# Refining a nanobody against a Thermosporothrix protein

The target is a pyridoxamine 5'-phosphate oxidase N-terminal domain-containing protein from Thermosporothrix: MTLAEQFQKLLSQPNNAIVAVNRAEGGPQITPIWYVWDGESFYFSTTKDRAKYRLIQHDPAISLLVEDGPTYIAAYGKAEVLEDNPEAIARKILEKYVPADKVEEYLPMTQAPGRIIVKLHPDKFVTSSQVLMQRA

The starting binder is a nanobody: EVQLQASGGGLVQAGGSLRLSCAASRSLSSAYYTGWYRQAPGKQRELVASIDSGGDKDYPDSVKGRFAISRDNAENTVYLQMNSLKPEDTAVYYCNTEYNGLFDFWGQGTQVTVSS

This is the structural model for those sequences.
């Protein structure tokens, strides 16, 4: 699955992602988050005491939207929870969103008890140009 | 940077009520998570109430029905209403907020003591 260069660039910029997590009732929970994209998967953080974690445990199908005005990409897939070494991913997120000389200062603030990483390996993309990129 | 100030603790008789406040130096808009935690001597810190960016609230069974969290975005303040207090609710209470799914900030605690 290959994304056009403009969407790869969008995903490298420090824009918020909007994540949608299914609820049994009342439509999805929608929250803004910071994330990293590694060319294959999205990674973002939460803790085990958040509703988002419980909702994902019940229904792992999630959606993620990144936009920059008229340009957008939506990704769909199943969430995978990663519990080992959340600090490494938190560092990568900070490197994307904050000045380099602030990363070490901010890193301790990201390490609450119960911190976990959510990985989304997309099954499907929808983009503003309506070019659908699907898994080979 | 977020600074949090928790207040409203004190001594109260069993069956009584207290209202805790957590004032933030930065907006507590719907984009953020806020939680109340408590820690009794010799015990681990535990969550007692939370409110997320969408306004969804959560409580452990030990306080459900007795504690209520609320948020006032205009005052940048989150409240914990504690009713039907029991001696086992005695603890230092802390507020916490999370920004961007990643940062955790903690306030200084406020002591709650429930006498029998």
């Amino acid at each position: 699955m290959t994304l056009a260069e403009q969407f790869q660039k969008l995903l490298s910029q420090p824009n918020n992602a909007i994540v949608a997590v299914n609820r049994a009732e009342g439509g999805p929970q929608i929250t803004p988050i910071w994330y990293v994209w590694d060319g294959e998967s999205f990674y973002f953080s939460t803790t085990k005491d958040r509703a988002k974690y419980r909702l994902i445990q019940h229904d792992p199908a999630i959606s993620l939207l990144v936009e920059d005005g008229p340009t957008y990409i939506a990704a769909y897939g199943k969430a995978e929870v990663l519990e080992d070494n959340p600090e490494a991913i938190a560092r990568k997120i900070l490197e994307k969103y904050v000045p380099a000389d602030k990363v070490e200062e901010y890193l301790p603030m990201t390490q609450a008890p119960g911190r976990i990483i959510v990985k989304l390996h997309p099954d499907k993309f929808v983009t503003s140009s309506q070019v659908l990129m699907q898994r080979a | 940077e977020v600074q949090l100030q928790a207040s409203g603790g004190g001594l109260v008789q069993a069956g009584g009520s207290l209202r805790l406040s957590c004032a933030a130096s930065r907006s507590l808009s719907s984009a953020y998570y806020t939680g109340w935690y408590r820690q009794a001597p010799g015990k681990q810190r535990e969550l007692v109430a939370s409110i997320d960016s969408g306004g969804d609230k959560d409580y452990p069974d030990s306080v459900k029905g007795r504690f209520a969290i609320s948020r006032d975005n205009a005052e940048n303040t989150v409240y914990l209403q504690m009713n039907s207090l029991k001696p086992e609710d005695t603890a230092v209470y802390y507020c916490n907020t999370e920004y961007n799914g990643l940062f955790d900030f903690w306030g200084q605690g406020t002591q709650v003591t429930v006498s029998s």

Numbering is sequential along each chain, with no antibody scheme applied. Every structure and effect described here is computed by prediction rather than measured.

The site combines a target strand carrying W34, a hydrophobic patch (A90, I93, L94, Y106, M109, T110) and the arginines R23, R50, R54 and R115. The binder's CDR3 runs along W34 and onto the patch, while acidic residues in CDR2 and CDR3 pair with the arginines.

## Round 1: D58E and F103L

Binder D58, in CDR2, forms a salt bridge with target R54. F103, in CDR3, rests against target W34, L94, Y106, M109 and T110. With D58E and F103L, the nanobody is predicted to be a tighter binder than the starting design, and it becomes the running best.

E58 keeps the bridge and reaches target A51, while L103 retains only W34 and Y106. Broad aromatic contact at 103 appears dispensable, though neither replacement can be credited alone.

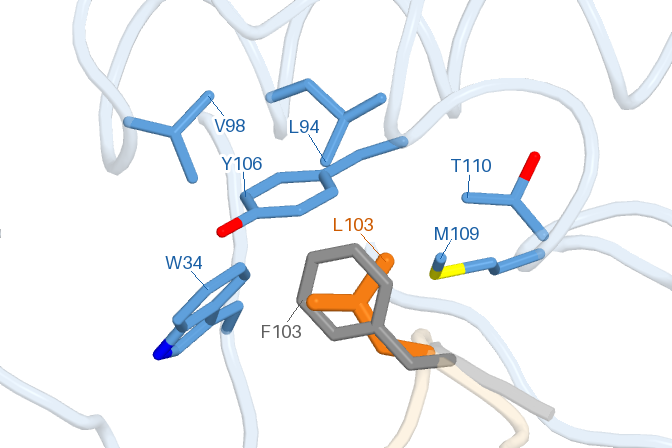
F103L beside target W34, L94, Y106, M109 and T110, with the old side chain gray, the new one orange and target residues blue. Each close-up shows one of several predicted models, with close polar atoms joined by dashes; the discussion ignores those that don't recur across predictions.

## Round 2: G101F

Binder G101, in CDR3, hydrogen-bonds through its backbone to target R115. Computationally, the binder carrying G101F compares unfavorably with the running best, which stays.

F101 keeps that bond and contacts target T31, P32, I33 and K52, but binder N100 loses its backbone hydrogen bond to target W34. The bulky ring probably pushes the loop away from the strand.

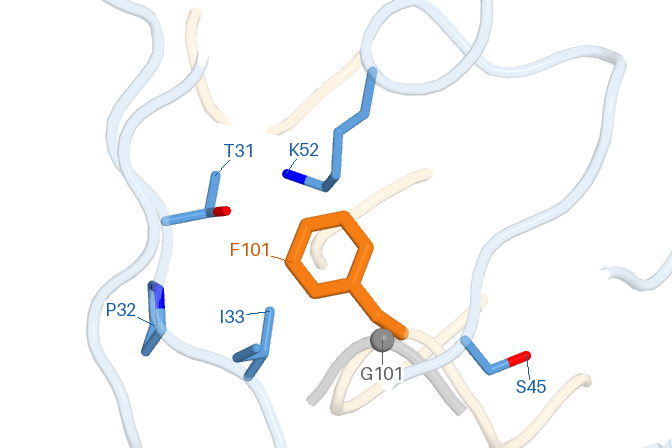
G101F with target T31, P32, I33 and K52.

## Round 3: Y32N and F105G

Binder Y32, in CDR1, lies against target P32, and F105, in CDR3, against target M109. With Y32N and F105G in place, predicted binding is about the same as for the running best, so neither is kept.

N32 hydrogen-bonds to the backbone of target P32. G105 makes no lasting contact, but binder L103 now touches target M109. These new contacts may offset the loss of the rings.

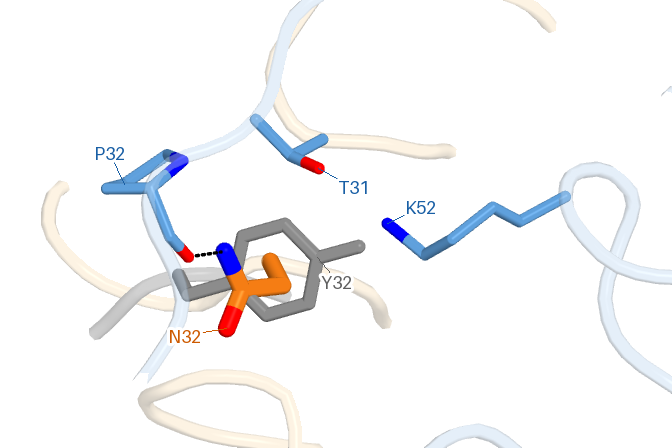
Y32N with target T31, P32 and K52.

## Round 4: N100D and D104Y

In CDR3, binder N100 touches target W34 and pairs with its backbone. D104 forms salt bridges with target R50 and R115 and a backbone hydrogen bond with M109. Introduced into the running best, N100D and D104Y produce a predicted loss in binding and are dropped.

Both backbone bonds survive, and D100 adds a hydrogen bond to W34. Y104 contacts target T47, R50 and A112 but cannot form salt bridges. The missing charge is a plausible cause, although D100 may contribute.

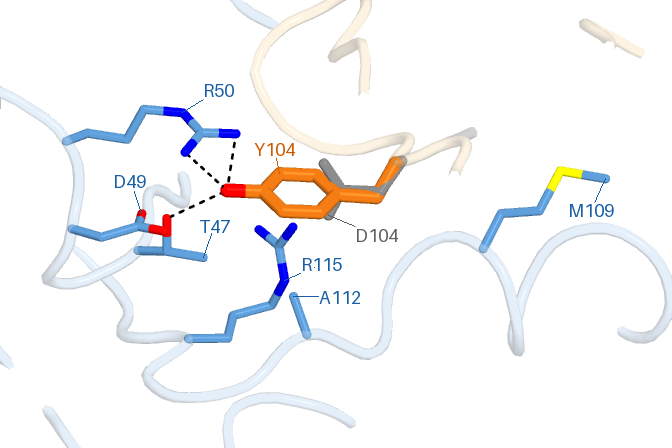
D104Y with target T47, R50, A112 and R115.

## Round 5: Y32F and N100F

Binder Y32 touches target P32, and N100 lies along target W34. Evaluated with Y32F and N100F, the nanobody is predicted to bind as tightly as the running best, which is retained.

F32 still touches P32. F100 preserves the backbone pairing and extends to target N16 and I33, but this wider contact brings no net benefit here.

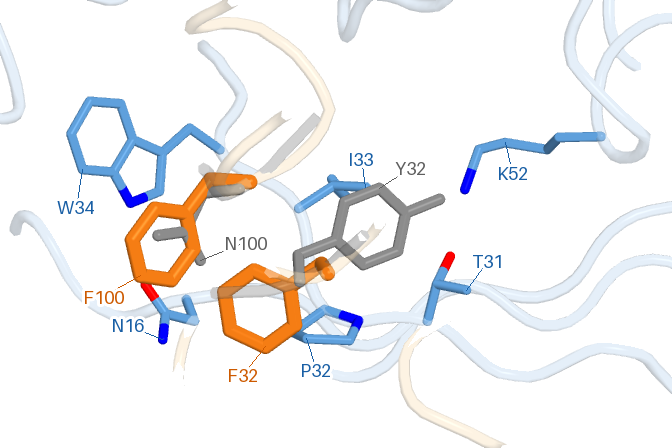
N100F and Y32F with target N16, P32, I33 and W34.

## Round 6: N100M

Binder N100, paired with target W34, is now replaced alone. In the model, the binder carrying N100M compares favorably with the running best and takes its place.

M100 keeps the pairing and lies across target N16, P32, I33 and W34. Flexible methionine may settle well on this surface, but phenylalanine made similar contacts, so contacts alone do not explain the gain.

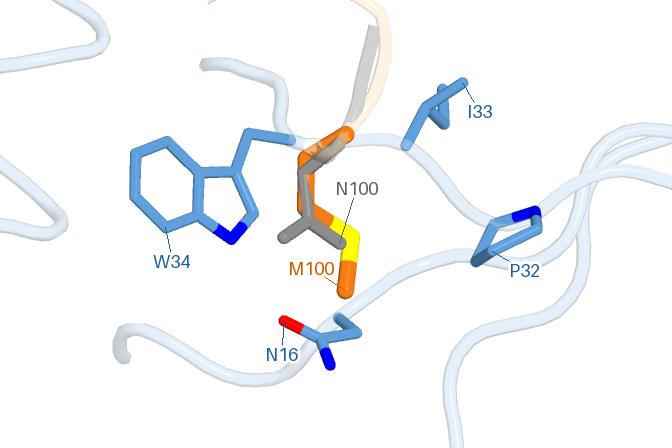
N100M with target N16, P32, I33 and W34.

## Round 7: Y33F, E58T and L103F

Binder Y33, in CDR1, leans on target R50, E58 meets target A51 and R54, and L103 touches target W34 and Y106. With Y33F, E58T and L103F in place, predicted binding is weaker than for the running best, and all are discarded.

F33 still touches R50, T58 trades the R54 salt bridge for a hydrogen bond, and F103 regains its original contacts. The lost charge or the restored ring could be responsible, but neither is isolated.

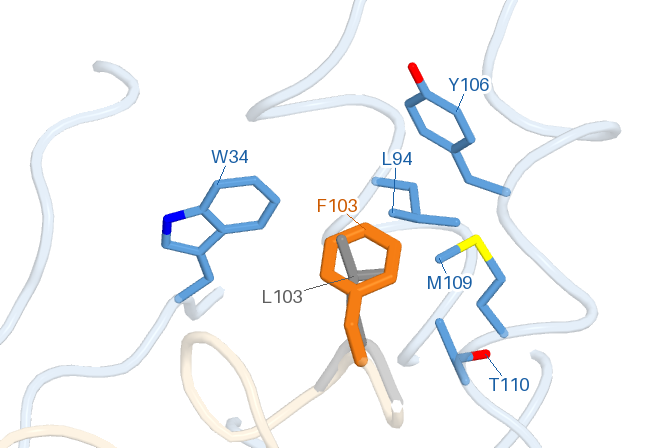
L103F with target W34, L94, Y106, M109 and T110.

## Round 8: M100G

Binder M100 covers target N16, P32, I33 and W34. Introduced into the running best, M100G produces no net change in predicted binding, and methionine stays.

G100 keeps only the backbone bond to W34. Elsewhere, binder L102 gains contact with target R115, and binder Y37 loses a hydrogen bond to target D49. Since glycine matches methionine, side-chain packing at 100 seems optional, and the backbone pairing may matter more.

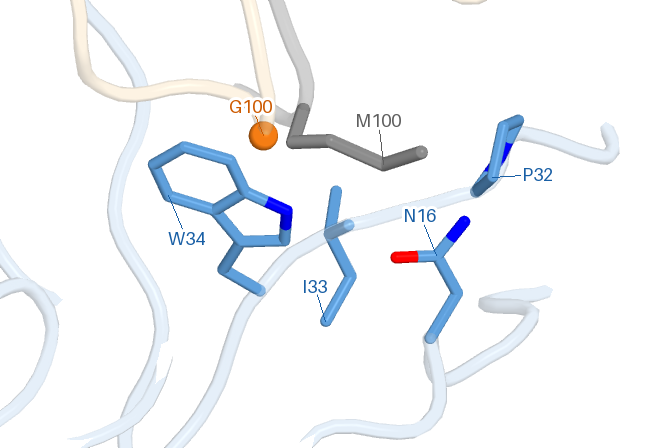
M100G with target N16, P32, I33 and W34.

## Round 9: D104E

Binder D104 bridges target R50 and R115. With D104E, the nanobody is expected to be as tight a binder as the running best, so aspartate remains.

E104 preserves both salt bridges and the backbone bond to target M109. The long, flexible arginines can apparently accommodate either acid.

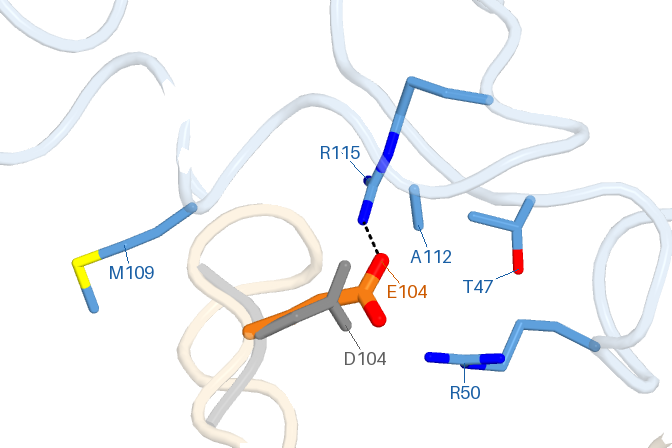
D104E with target R50, M109 and R115.

## Round 10: G35Y and G101S

Binder G35, by CDR1, has no stable target contact, and G101 bonds through its backbone to target R115. Computationally, the binder carrying G35Y and G101S compares favorably with the running best, and both replacements are carried forward.

Y35 takes over the contact with target R50 from binder Y33, which now hydrogen-bonds to target Q29. S101 keeps the R115 bond, touches target I33 and hydrogen-bonds to the backbone of target S45. Serine seems to fit where phenylalanine was too large, though either replacement could supply the gain.

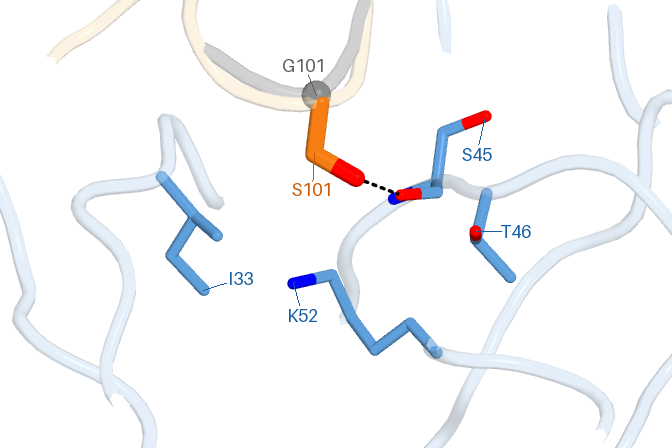
G101S with target I33, S45, T46 and K52.

## Round 11: M100F and D104E

Binder M100 lies across target N16, P32, I33 and W34, and D104 pairs with target R50 and R115. With M100F and D104E in place, modelled binding is weaker than for the running best, which stands.

Both positions keep their partners, but binder L47, D56 and E98 lose interactions with target D49, R23 and R50, respectively. The binder may have shifted subtly. D104E alone was neutral earlier, which points to F100 or the combination, although the background has since changed.

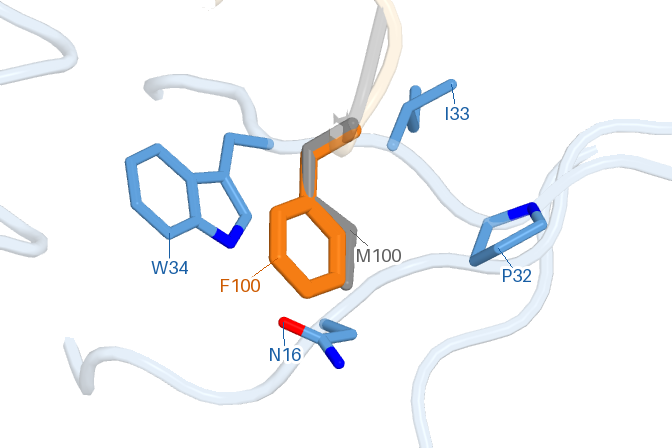
M100F with target N16, P32, I33 and W34.

## Round 12: T34P, D52L and E58D

Binder T34 (CDR1) and D52 (CDR2) make no consistent target contact, while E58 pairs with target R54. Introduced together, T34P, D52L and E58D produce a predicted gain in binding, giving a new running best.

L52 rests on target A51, D58 keeps the salt bridge, and P34 stays clear of the target. Binder Y33 moves from target Q29 to P32, and binder S53 hydrogen-bonds to the backbone of target I30. Leucine suits a nonpolar neighbor and proline may stiffen CDR1, but their contributions cannot be separated.

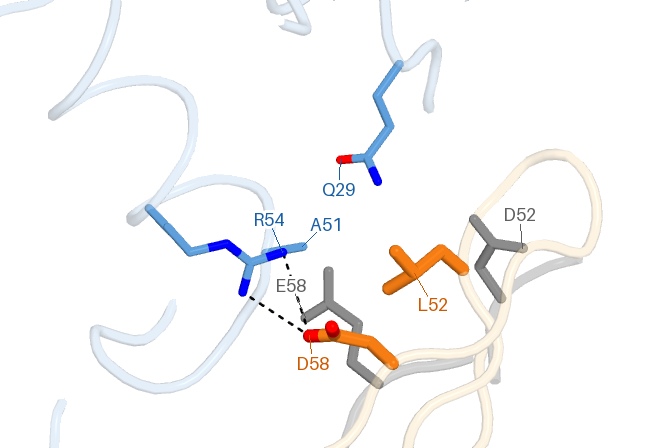
E58D and D52L with target Q29, A51 and R54.

## Round 13: D58I, M100T and D104S

Binder D58 pairs with target R54, M100 lies along the target's W34 strand, and D104 bridges target R50 and R115. With D58I, M100T and D104S, the nanobody is predicted to be a far looser binder than the running best, and it is set aside.

I58 only grazes R54, and S104 retains just its backbone bond to target M109. T100 still contacts target I33 and W34. Since even glycine was tolerated at 100, the lost salt bridges are the likelier cause.

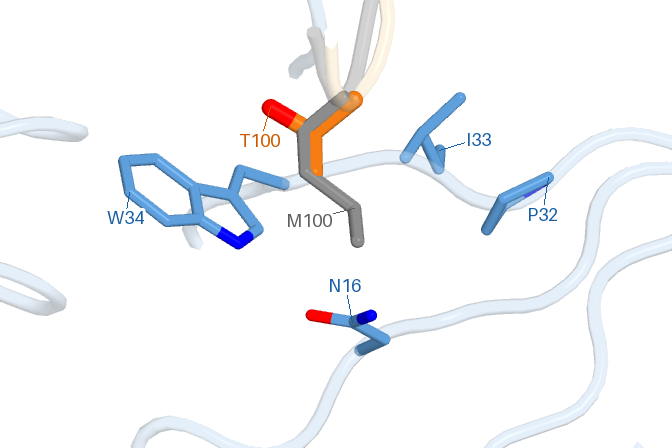
M100T with target N16, P32, I33 and W34.

## Round 14: L102W

Binder L102, in CDR3, nestles among target A90, I93, L94 and T110, with its backbone bonded to R115. Computationally, the binder carrying L102W compares very unfavorably with the running best, so leucine stays.

W102 keeps the backbone bond but loses L94 and spreads toward target W34, S45, R115 and I117. Tryptophan is probably too large for this pocket, however many residues it touches.

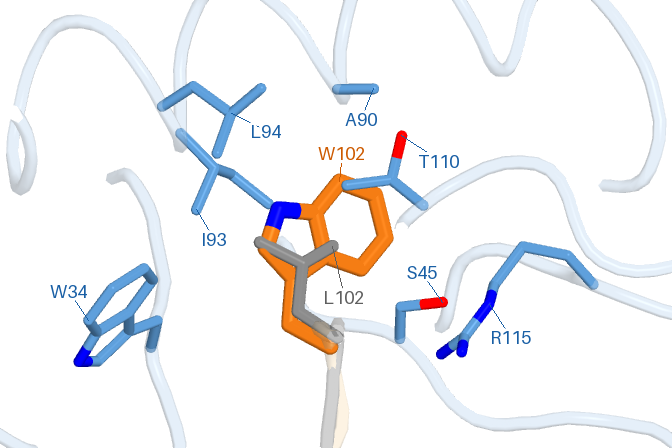
L102W with target W34, A90, I93, L94, T110 and R115.

## Round 15: Y33M and N96R

Binder Y33 rests on target T31 and P32, and N96, at the base of CDR3, hydrogen-bonds to target R50. With Y33M and N96R in place, predicted binding is much weaker than for the running best, and neither is kept.

M33 has no lasting contact. R96 forms a salt bridge with target D49 but sits near target R115, and binder D104 loses its bridge to R50. Added positive charge probably disturbs this arginine cluster, and losing the tyrosine may compound the cost.

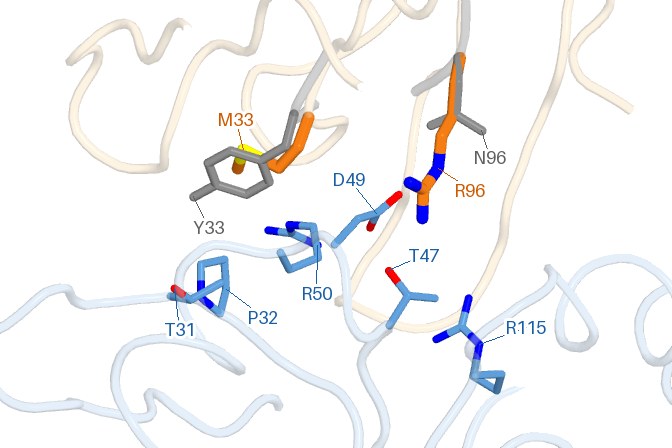
N96R and Y33M with target T31, P32, D49, R50 and R115.

## Round 16: S53P and D104Y

Binder S53, in CDR2, hydrogen-bonds to the backbone of target I30, and D104 pairs with target R50 and R115. Introduced into the running best, S53P and D104Y produce a large predicted loss in binding and are dropped.

P53 touches target Q29 and T31 but forfeits the hydrogen bond. Y104 again contacts target T47, R50 and A112 without salt bridges, and binder E98 loses its bridge to R115. Every design lacking an acid at 104 fares worse, which suggests the charge matters, though each carries other replacements.

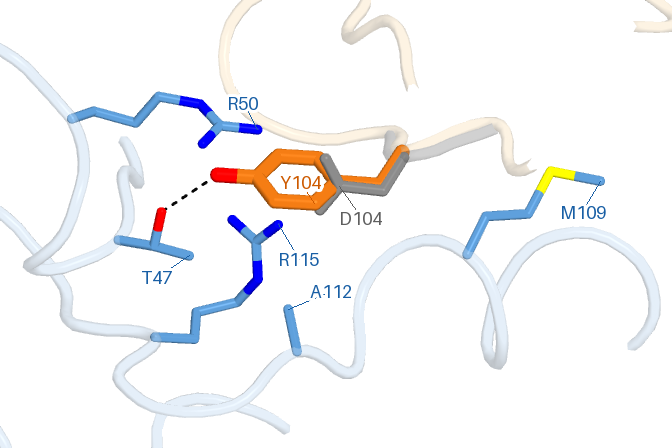
D104Y with target T47, R50, A112 and R115.

## The final design

The best design overall comes from round 12: EVQLQASGGGLVQAGGSLRLSCAASRSLSSAYYPYWYRQAPGKQRELVASILSGGDKDYPDSVKGRFAISRDNAENTVYLQMNSLKPEDTAVYYCNTEYMSLLDFWGQGTQVTVSS

It carries T34P, G35Y, D52L, N100M, G101S and F103L, with position 58 back at aspartate. It is predicted to bind far better than the starting design, through a confidently modelled interface.

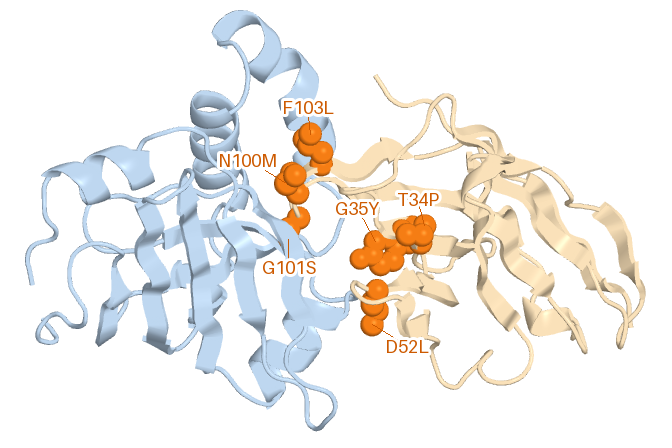
The final complex, with the target pale blue, the binder pale orange and side chains that differ from the start as orange spheres.

## What this target wants

The predictions favor acidic binder residues facing the target's arginines: D56 at R23, aspartate or glutamate at 58 for R54, and E98 and D104 at R50 and R115.

They also favor a CDR3 that keeps its backbone hydrogen bonds and fits without crowding. That means methionine or glycine at binder position 100, a small residue such as serine at 101, and leucine at 102 for the hydrophobic pocket. L103, Y35, P34 and L52 belong to improved combinations, though their separate value is unknown. Binder positions 32 and 105 appear more tolerant.

The predictions argue against bulky aromatics at binder positions 101 and 102 and, less directly, against neutral residues at 58 or 104 and positive charge at 96. Here, more contact is a poor substitute for matching size and charge.